The target is a copper-binding protein from Gammaproteobacteria, possibly one domain of it.

Target sequence: MEGHEGHKMSAVGMPAAKGAVPNKTITVHMMDTMKYNFSNLAGIEEGDIVKFVVMNKGKIPHEFGIGSIEEQVAHRKMMKEMPNMKHEDGSTVSVEPGKSKELIWQFIGDETAQFACNVPGHFEAGMHAEVELH

Starting nanobody, numbered sequentially along the chain: QVQLQESGGGLVQSGGSLRLSCAASRNINILELMGWYRQAPGNQRELVASILRTGMTAYVDSVKGRFTISRDIAENTVYLQMNSLNPEDTAVYYCKGDRITADYEYIYWGKGTQVTVSS

A model of the two together, with the target as the first chain:
């Protein structure tokens, strides 16, 4: 058996350690209009531990995933190749209509993070946002 | 400009194991997505397993629980550990790597390694 069982690393951070206390909380409303509405996205800094409270306000399933632009392209490509698999990990939550999930992320690394829905077709329809870290 | 070379194929009895290796000519961290594909005679090449640069893995249903994709960044190598092999796993196995930039995608294929599972 090989491989490290530790945290998965992204260019823009990692899932927060178990028990870590978020220093910011942001609500995210996911809309069938292929939009994310954030309560407050400004002022995320290097090292911040952010709790995202992700609410699906629509009638179809949506995802909220965090990564670099390139990581999100690769993730979408993997999803297109295996469209019937749910791909949740520490960087992505899939949320059914009318439901909510939490995603707790520590921002470390590259200065641009992208939030995206990688359900096939949703990113292309505009379901993404970017944030610059300070 | 990335060259991929598979090794570790061969003949194995049903129920046996093999470990495939895919050596890259350059640092595999430039490849945002890597995967193993296979092609049996008369069939189309099909995805077996994939791995993101971040470490997330995915498997087709027919190999879940039997195959494990992994990588060793220091050795510039991606592996496919294949356990509980059966004759239906007989195929040429190919390594694929995708380099994704903001502007372009580059796709690299290895030349393949034969896996034969005898009954």
């Amino acid at each position: 058996m090989e491989g490290h069982e530790g945290h998965k690393m992204s260019a823009v951070g990692m899932p927060a350690a178990k028990g870590a206390v978020p220093n910011k909380t942001i609500t995210v409303h996911m809309m069938d209009t292929m939009k994310y509405n954030f309560s407050n996205l400004a002022g995320i800094e290097e090292g911040d531990i952010v709790k995202f409270v992700v609410m699906n306000k629509g009638k179809i399933p949506h995802e909220f995933g965090i990564g670099s632009i390139e990581e999100q392209v690769a993730h979408r490509k993997m999803m297109k190749e295996m469209p019937n698999m749910k791909h949740e990990d520490g960087s992505t939550v899939s949320v059914e209509p009318g439901k909510s999930k939490e995603l707790i992320w520590q921002f470390i690394g590259d200065e641009t993070a992208q939030f995206a829905c990688n359900v096939p077709g949703h990113f292309e329809a505009g379901m993404h946002a970017e944030v610059e870290l300070h | 400009q990335v060259q991929l070379q598979e090794s570790g194929g061969g003949l194995v009895q049903s129920g046996g194991s093999l470990r495939l290796s895919c050596a890259a000519s350059r640092n595999i961290n430039i490849l945002e997505l890597m995967g193993w594909y296979r092609q049996a005679p008369g069939n189309q090449r099909e995805l077996v397993a994939s791995i993101l640069r971040t470490g997330m893995t995915a498997y087709v249903d027919s190999v879940k629980g039997r195959f494990t994709i992994s990588r060793d960044i220091a050795e510039n190598t991606v592996y496919l550990q294949m356990n509980s092999l059966n004759p239906e796993d007989t195929a040429v196995y190919y390594c694929k790597g995708d380099r994704i930039t903001a502007d372009y995608e580059y796709i690299y294929w290895g030349k393949g390694t034969q896996v034969t599972v005898s009954s």

All structures and binding effects here were computed rather than measured, and they could be mistaken.

The first variant, N29D, left computed binding about the same. This CDR1 position had no lasting contact with the target as either asparagine or aspartate, and the starting design remained the incumbent.

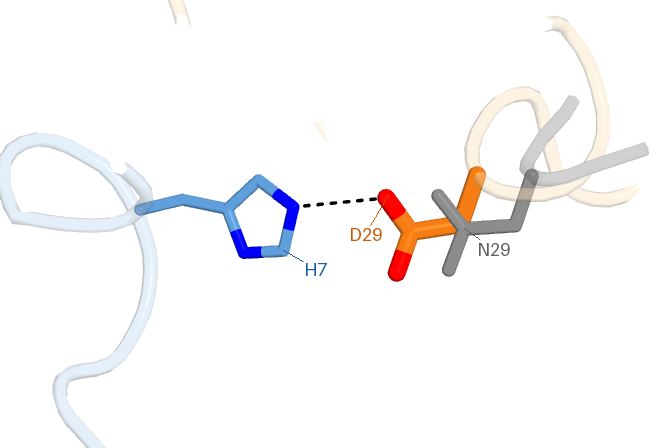
N29D near target H7, with the old side chain in gray, the new one in orange and the target's residues in blue. Each close-up shows one of several predicted models, with close polar atoms joined by dashes; the text goes by what most predictions agree on, which may be fewer bonds.

With I51W+A58Q in CDR2, computed binding again held level. Position 51 only grazed target M78 before and after. Q58 kept alanine's packing against target M78, M82 and M85 and added a hydrogen bond to H87, while binder M56 gained a backbone hydrogen bond to target D89. These extra contacts brought no net benefit, and neither swap was kept.

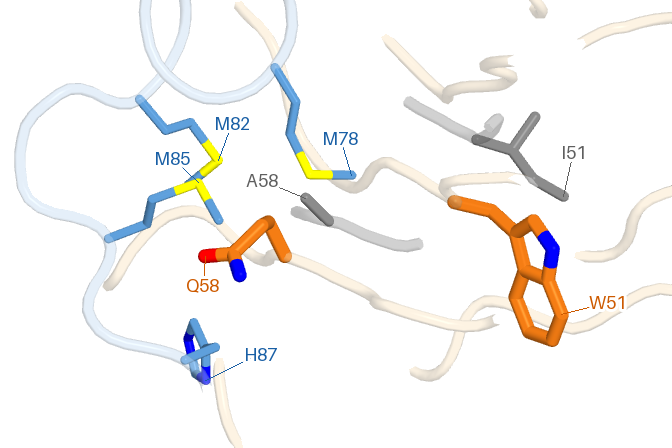
A58Q and I51W with target M78, M82, M85 and H87.

Y59L+D98R sent computed binding sharply down. No reliable binding pose emerged, so there were no new contacts to inspect. Y59 in CDR2 had only brushed target M82, but D98 in CDR3 had formed a salt bridge with target K77. Placing arginine beside that lysine was the likelier problem, though it was not tested alone.

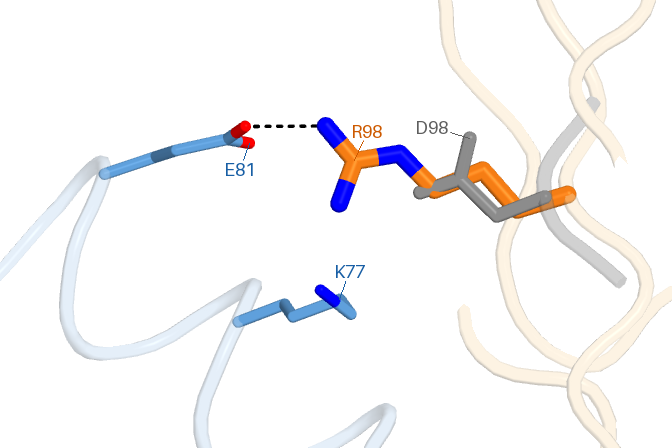
D98R with target K77 and E81.

Computed binding also fell steeply for L33E+R53Q, again without a dependable pose. L33 in CDR1 had packed against target K77, and R53 in CDR2 had paired with target E71. The swaps replaced a hydrophobic contact with a charge and removed one side of a salt bridge, and either could have been costly.

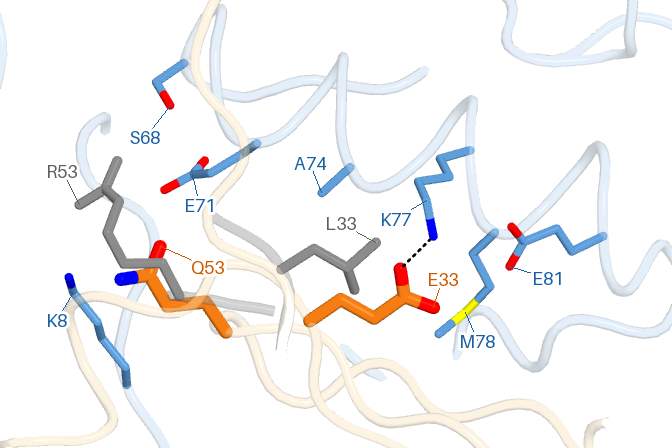
L33E and R53Q with target K8, S68, E71, A74, K77, M78 and E81.

L33G+T101Q took computed binding far down. Glycine lost the leucine's packing on target K77, and Q101 in CDR3 lost threonine's faint touch on target E70. Since L33 had made the more substantial contact, its missing side chain probably mattered more.

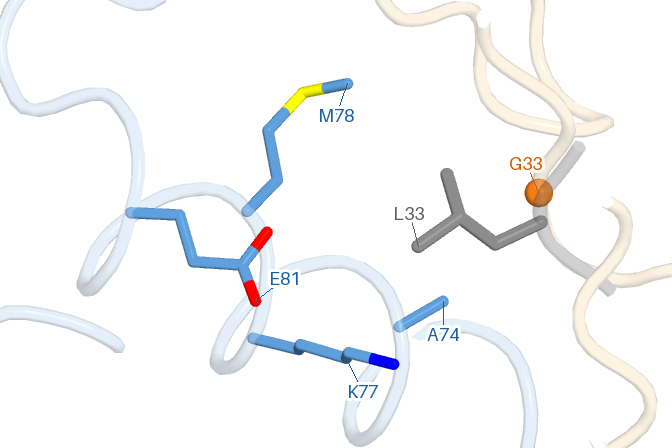
L33G with target A74, K77, M78 and E81.

For I51P+D98E, computed binding dropped heavily. The pose was too uncertain to interpret. Glutamate kept the charge that D98 had offered target K77, but its extra length may have fitted poorly. Alternatively, although I51 had hardly met target M78, proline there may have distorted the strand leading into CDR2.

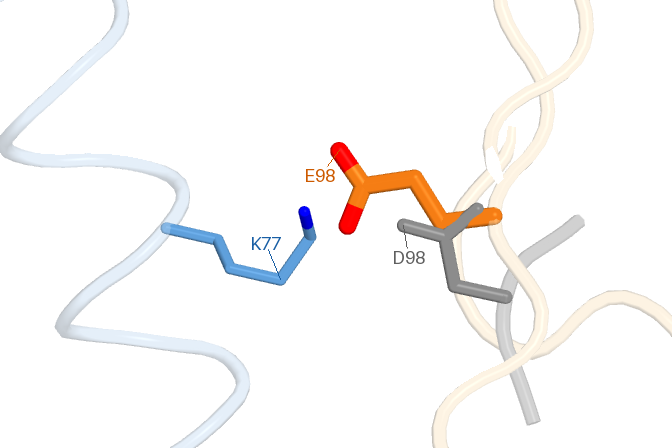
D98E with target K77.

G55P made no real difference to computed binding. The CDR2 glycine had skimmed target K8, and proline found no stable contact. The loop apparently tolerated a rigid residue here, but the incumbent stayed.

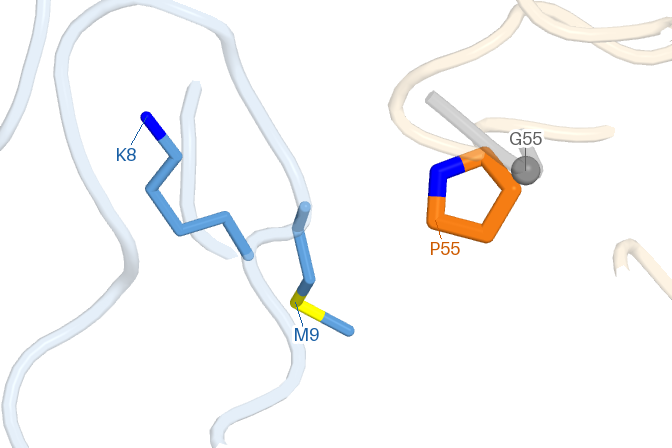
G55P with target K8 and M9.

With E32L, computed binding went up. The CDR1 glutamate had made only glancing contact with target E70 and A74, whereas leucine packed against E70, E71 and A74. The swap probably helped both by removing a negative charge near two target glutamates and by laying a hydrophobic side chain against the helix. This variant became the incumbent.

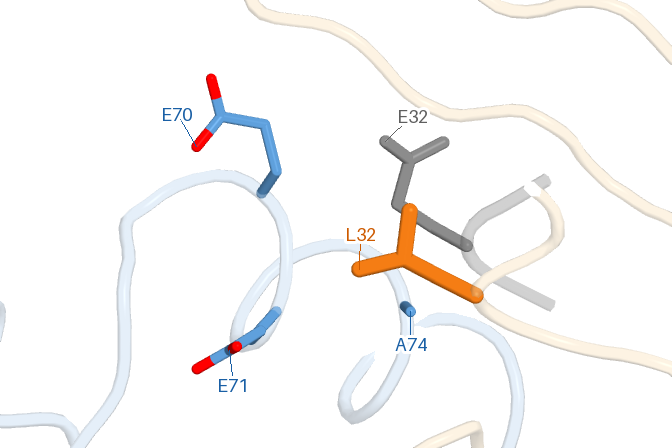
E32L with target E70, E71 and A74.

A58V+D98Y pushed computed binding well down. V58 kept target M78 and reached H87, but lost M82 and M85. Y98 packed on target A74 and K77 in place of the salt bridge. Elsewhere in CDR3, E105 lost its own salt bridge to K77, I100 left target A74, and A102 lost a backbone hydrogen bond to target E70. The bulky ring may have displaced the loop, although valine could share the blame.

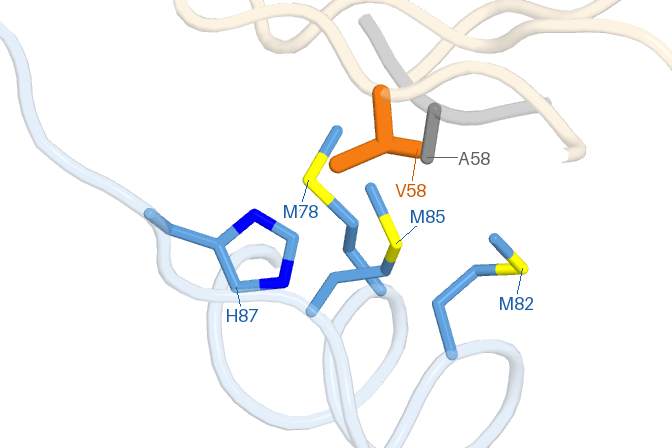
A58V with target M78, M82, M85 and H87.

Computed binding rose with N29D+M56G. M56 in CDR2 had packed on target H75, M78, M85 and H87, while glycine only brushed M78 and D89. However, the previously unengaged position 29 now packed on target K8 and formed a salt bridge with it. Binder R53 gained packing and a backbone-to-backbone hydrogen bond with K8, and framework I73 met target H7.

Removing the methionine may have let the binder settle against the target's N-terminal loop, giving aspartate a partner it had lacked when tried alone. M56G was never tested separately, and both swaps entered the incumbent.

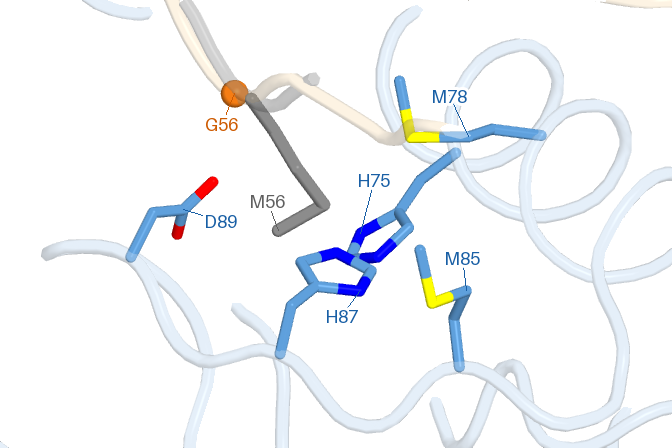
M56G with target H75, M78, M85, H87 and D89.

After I107Q, computed binding was essentially unchanged. Both side chains at this CDR3 position sat at the fringe of target K77, and binder I73 lost its contact with target H7 at no evident cost. The swap was not kept.

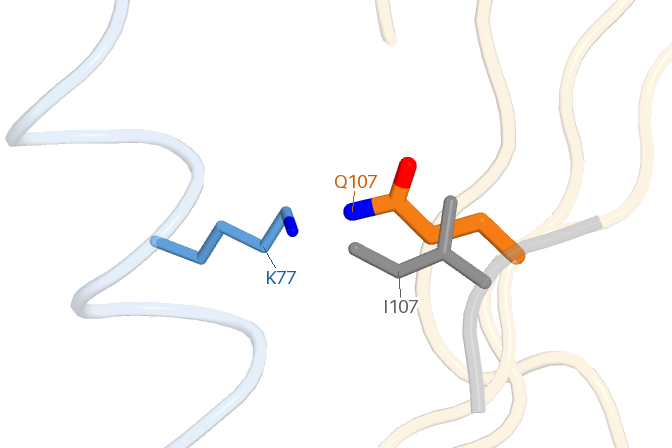
I107Q with target K77.

L33F+G56S brought computed binding down. Phenylalanine packed on target K77 and M78, as leucine had in the incumbent, and serine added packing and a hydrogen bond with target D89. Meanwhile, binder I73 lost its packing on target K8, and binder E105 lost its packing on K77. Extra bulk at either swapped position may have nudged the binder out of place.

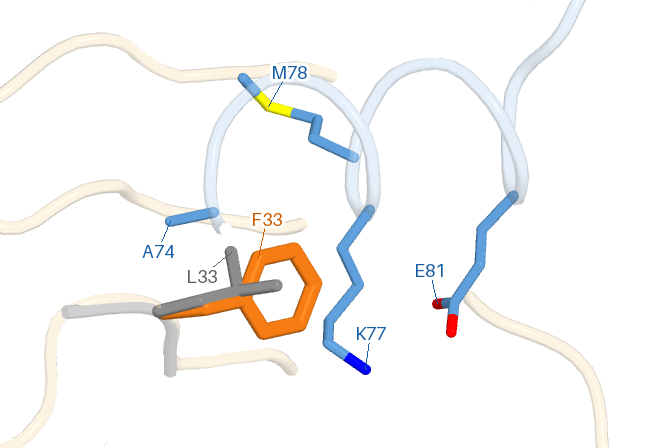
L33F with target A74, K77, M78 and E81.

G55P+T57D moved computed binding up. P55 packed against target H7, which glycine had only grazed, while position 57 stayed marginal to target M78. Binder L52 and R53 gained backbone hydrogen bonds to H7 and binder S50 packed on M78, although I73 lost its H7 contact.

Proline had been neutral earlier, but with the target's N-terminal loop now engaged, it may have held CDR2 in a shape suited to H7. A contribution from D57 could not be excluded. This pair joined the incumbent.

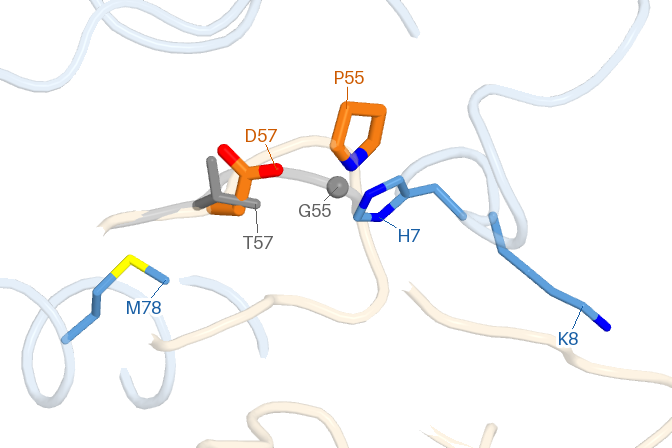
G55P and T57D with target H7, K8 and M78.

Computed binding stayed flat with S50Q. Glutamine at this CDR2 position preserved serine's packing on target M78 and added a hydrogen bond to E81. That bond may only have offset the cost of taking polar groups out of water, and the incumbent stood.

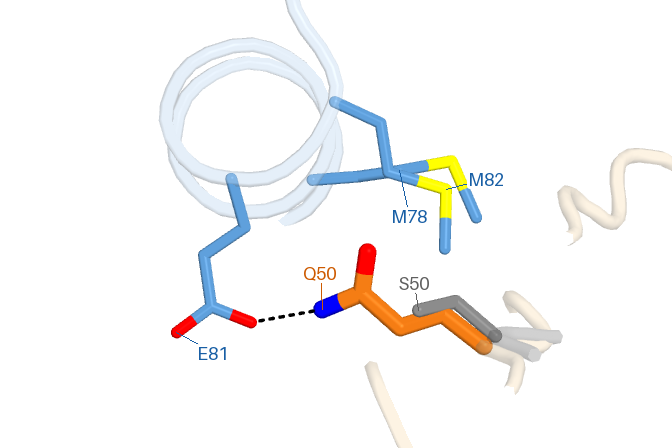
S50Q with target M78, E81 and M82.

S50Q+Y104G likewise left computed binding about where it was. This time Q50 packed on target M78 and M82 without the E81 hydrogen bond, suggesting that the bond was not a firm feature. Position 104 in CDR3 had no consistent contact as tyrosine or glycine. Neither swap was carried forward.

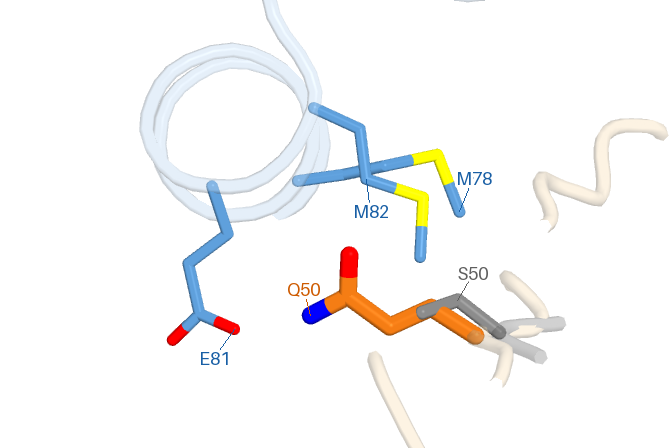
S50Q with target M78, E81 and M82.

With G56P+Y59F, computed binding went down a long way. Position 59 still only skimmed target M82. P56 packed on target H87, replacing glycine's light contacts with H7, M78 and D89. Binder D57 gained a hydrogen bond to H7, but binder T54 lost its backbone hydrogen bond to H7 and its packing on E71, and binder I100 left target E70. A second consecutive proline plausibly bent CDR2 out of shape, though the two swaps were not separated.

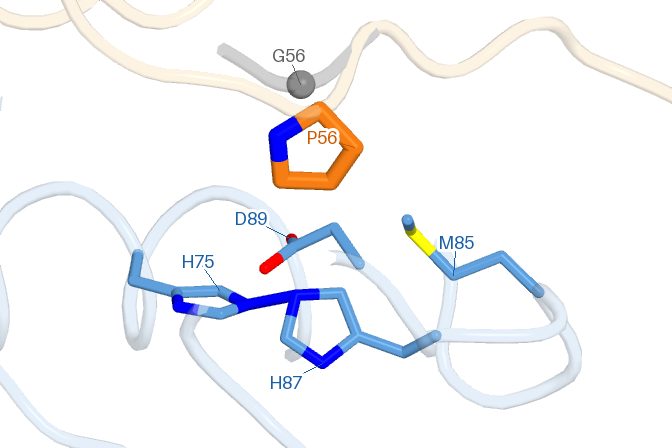
G56P with target H75, M85, H87 and D89.

The best design overall was N29D+E32L+G55P+M56G+T57D, with computed binding far above the start and a confidently predicted interface.

Final sequence: QVQLQESGGGLVQSGGSLRLSCAASRNIDILLLMGWYRQAPGNQRELVASILRTPGDAYVDSVKGRFTISRDIAENTVYLQMNSLNPEDTAVYYCKGDRITADYEYIYWGKGTQVTVSS

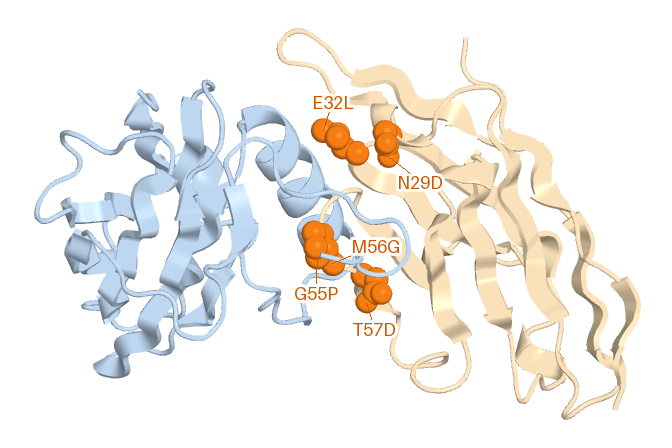
The final complex, with the target in pale blue, the binder in pale orange and the side chains that differ from the start as orange spheres.

The predictions favored a binder that held both the target's E70–E81 helix and its N-terminal loop. Along the helix, they favored complementary charges: binder D98 and E105 for target K77, R53 for target E71, and K96 for target E81, which also took a hydrogen bond from binder Y37. Hydrophobic side chains filled in around these, with binder L32 and I100 near target E70, and L33, L47, L52 and A58 covering the patch around target M78 and M82.

At the N-terminal loop, the predictions favored an acidic residue at binder 29 for target K8, and P55 followed by G56, with the CDR2 backbone hydrogen bonding to target H7 and K8. Binder framework residues R71 and I73 added contacts at target G6.

The changes to avoid were an acid at binder 32, proline at 56, and replacement of L33 or D98, although the evidence at 33, 56 and 98 came only from paired swaps. Extra side-chain hydrogen bonds from positions 50, 56 or 58 brought no predicted gain in the variants that made them.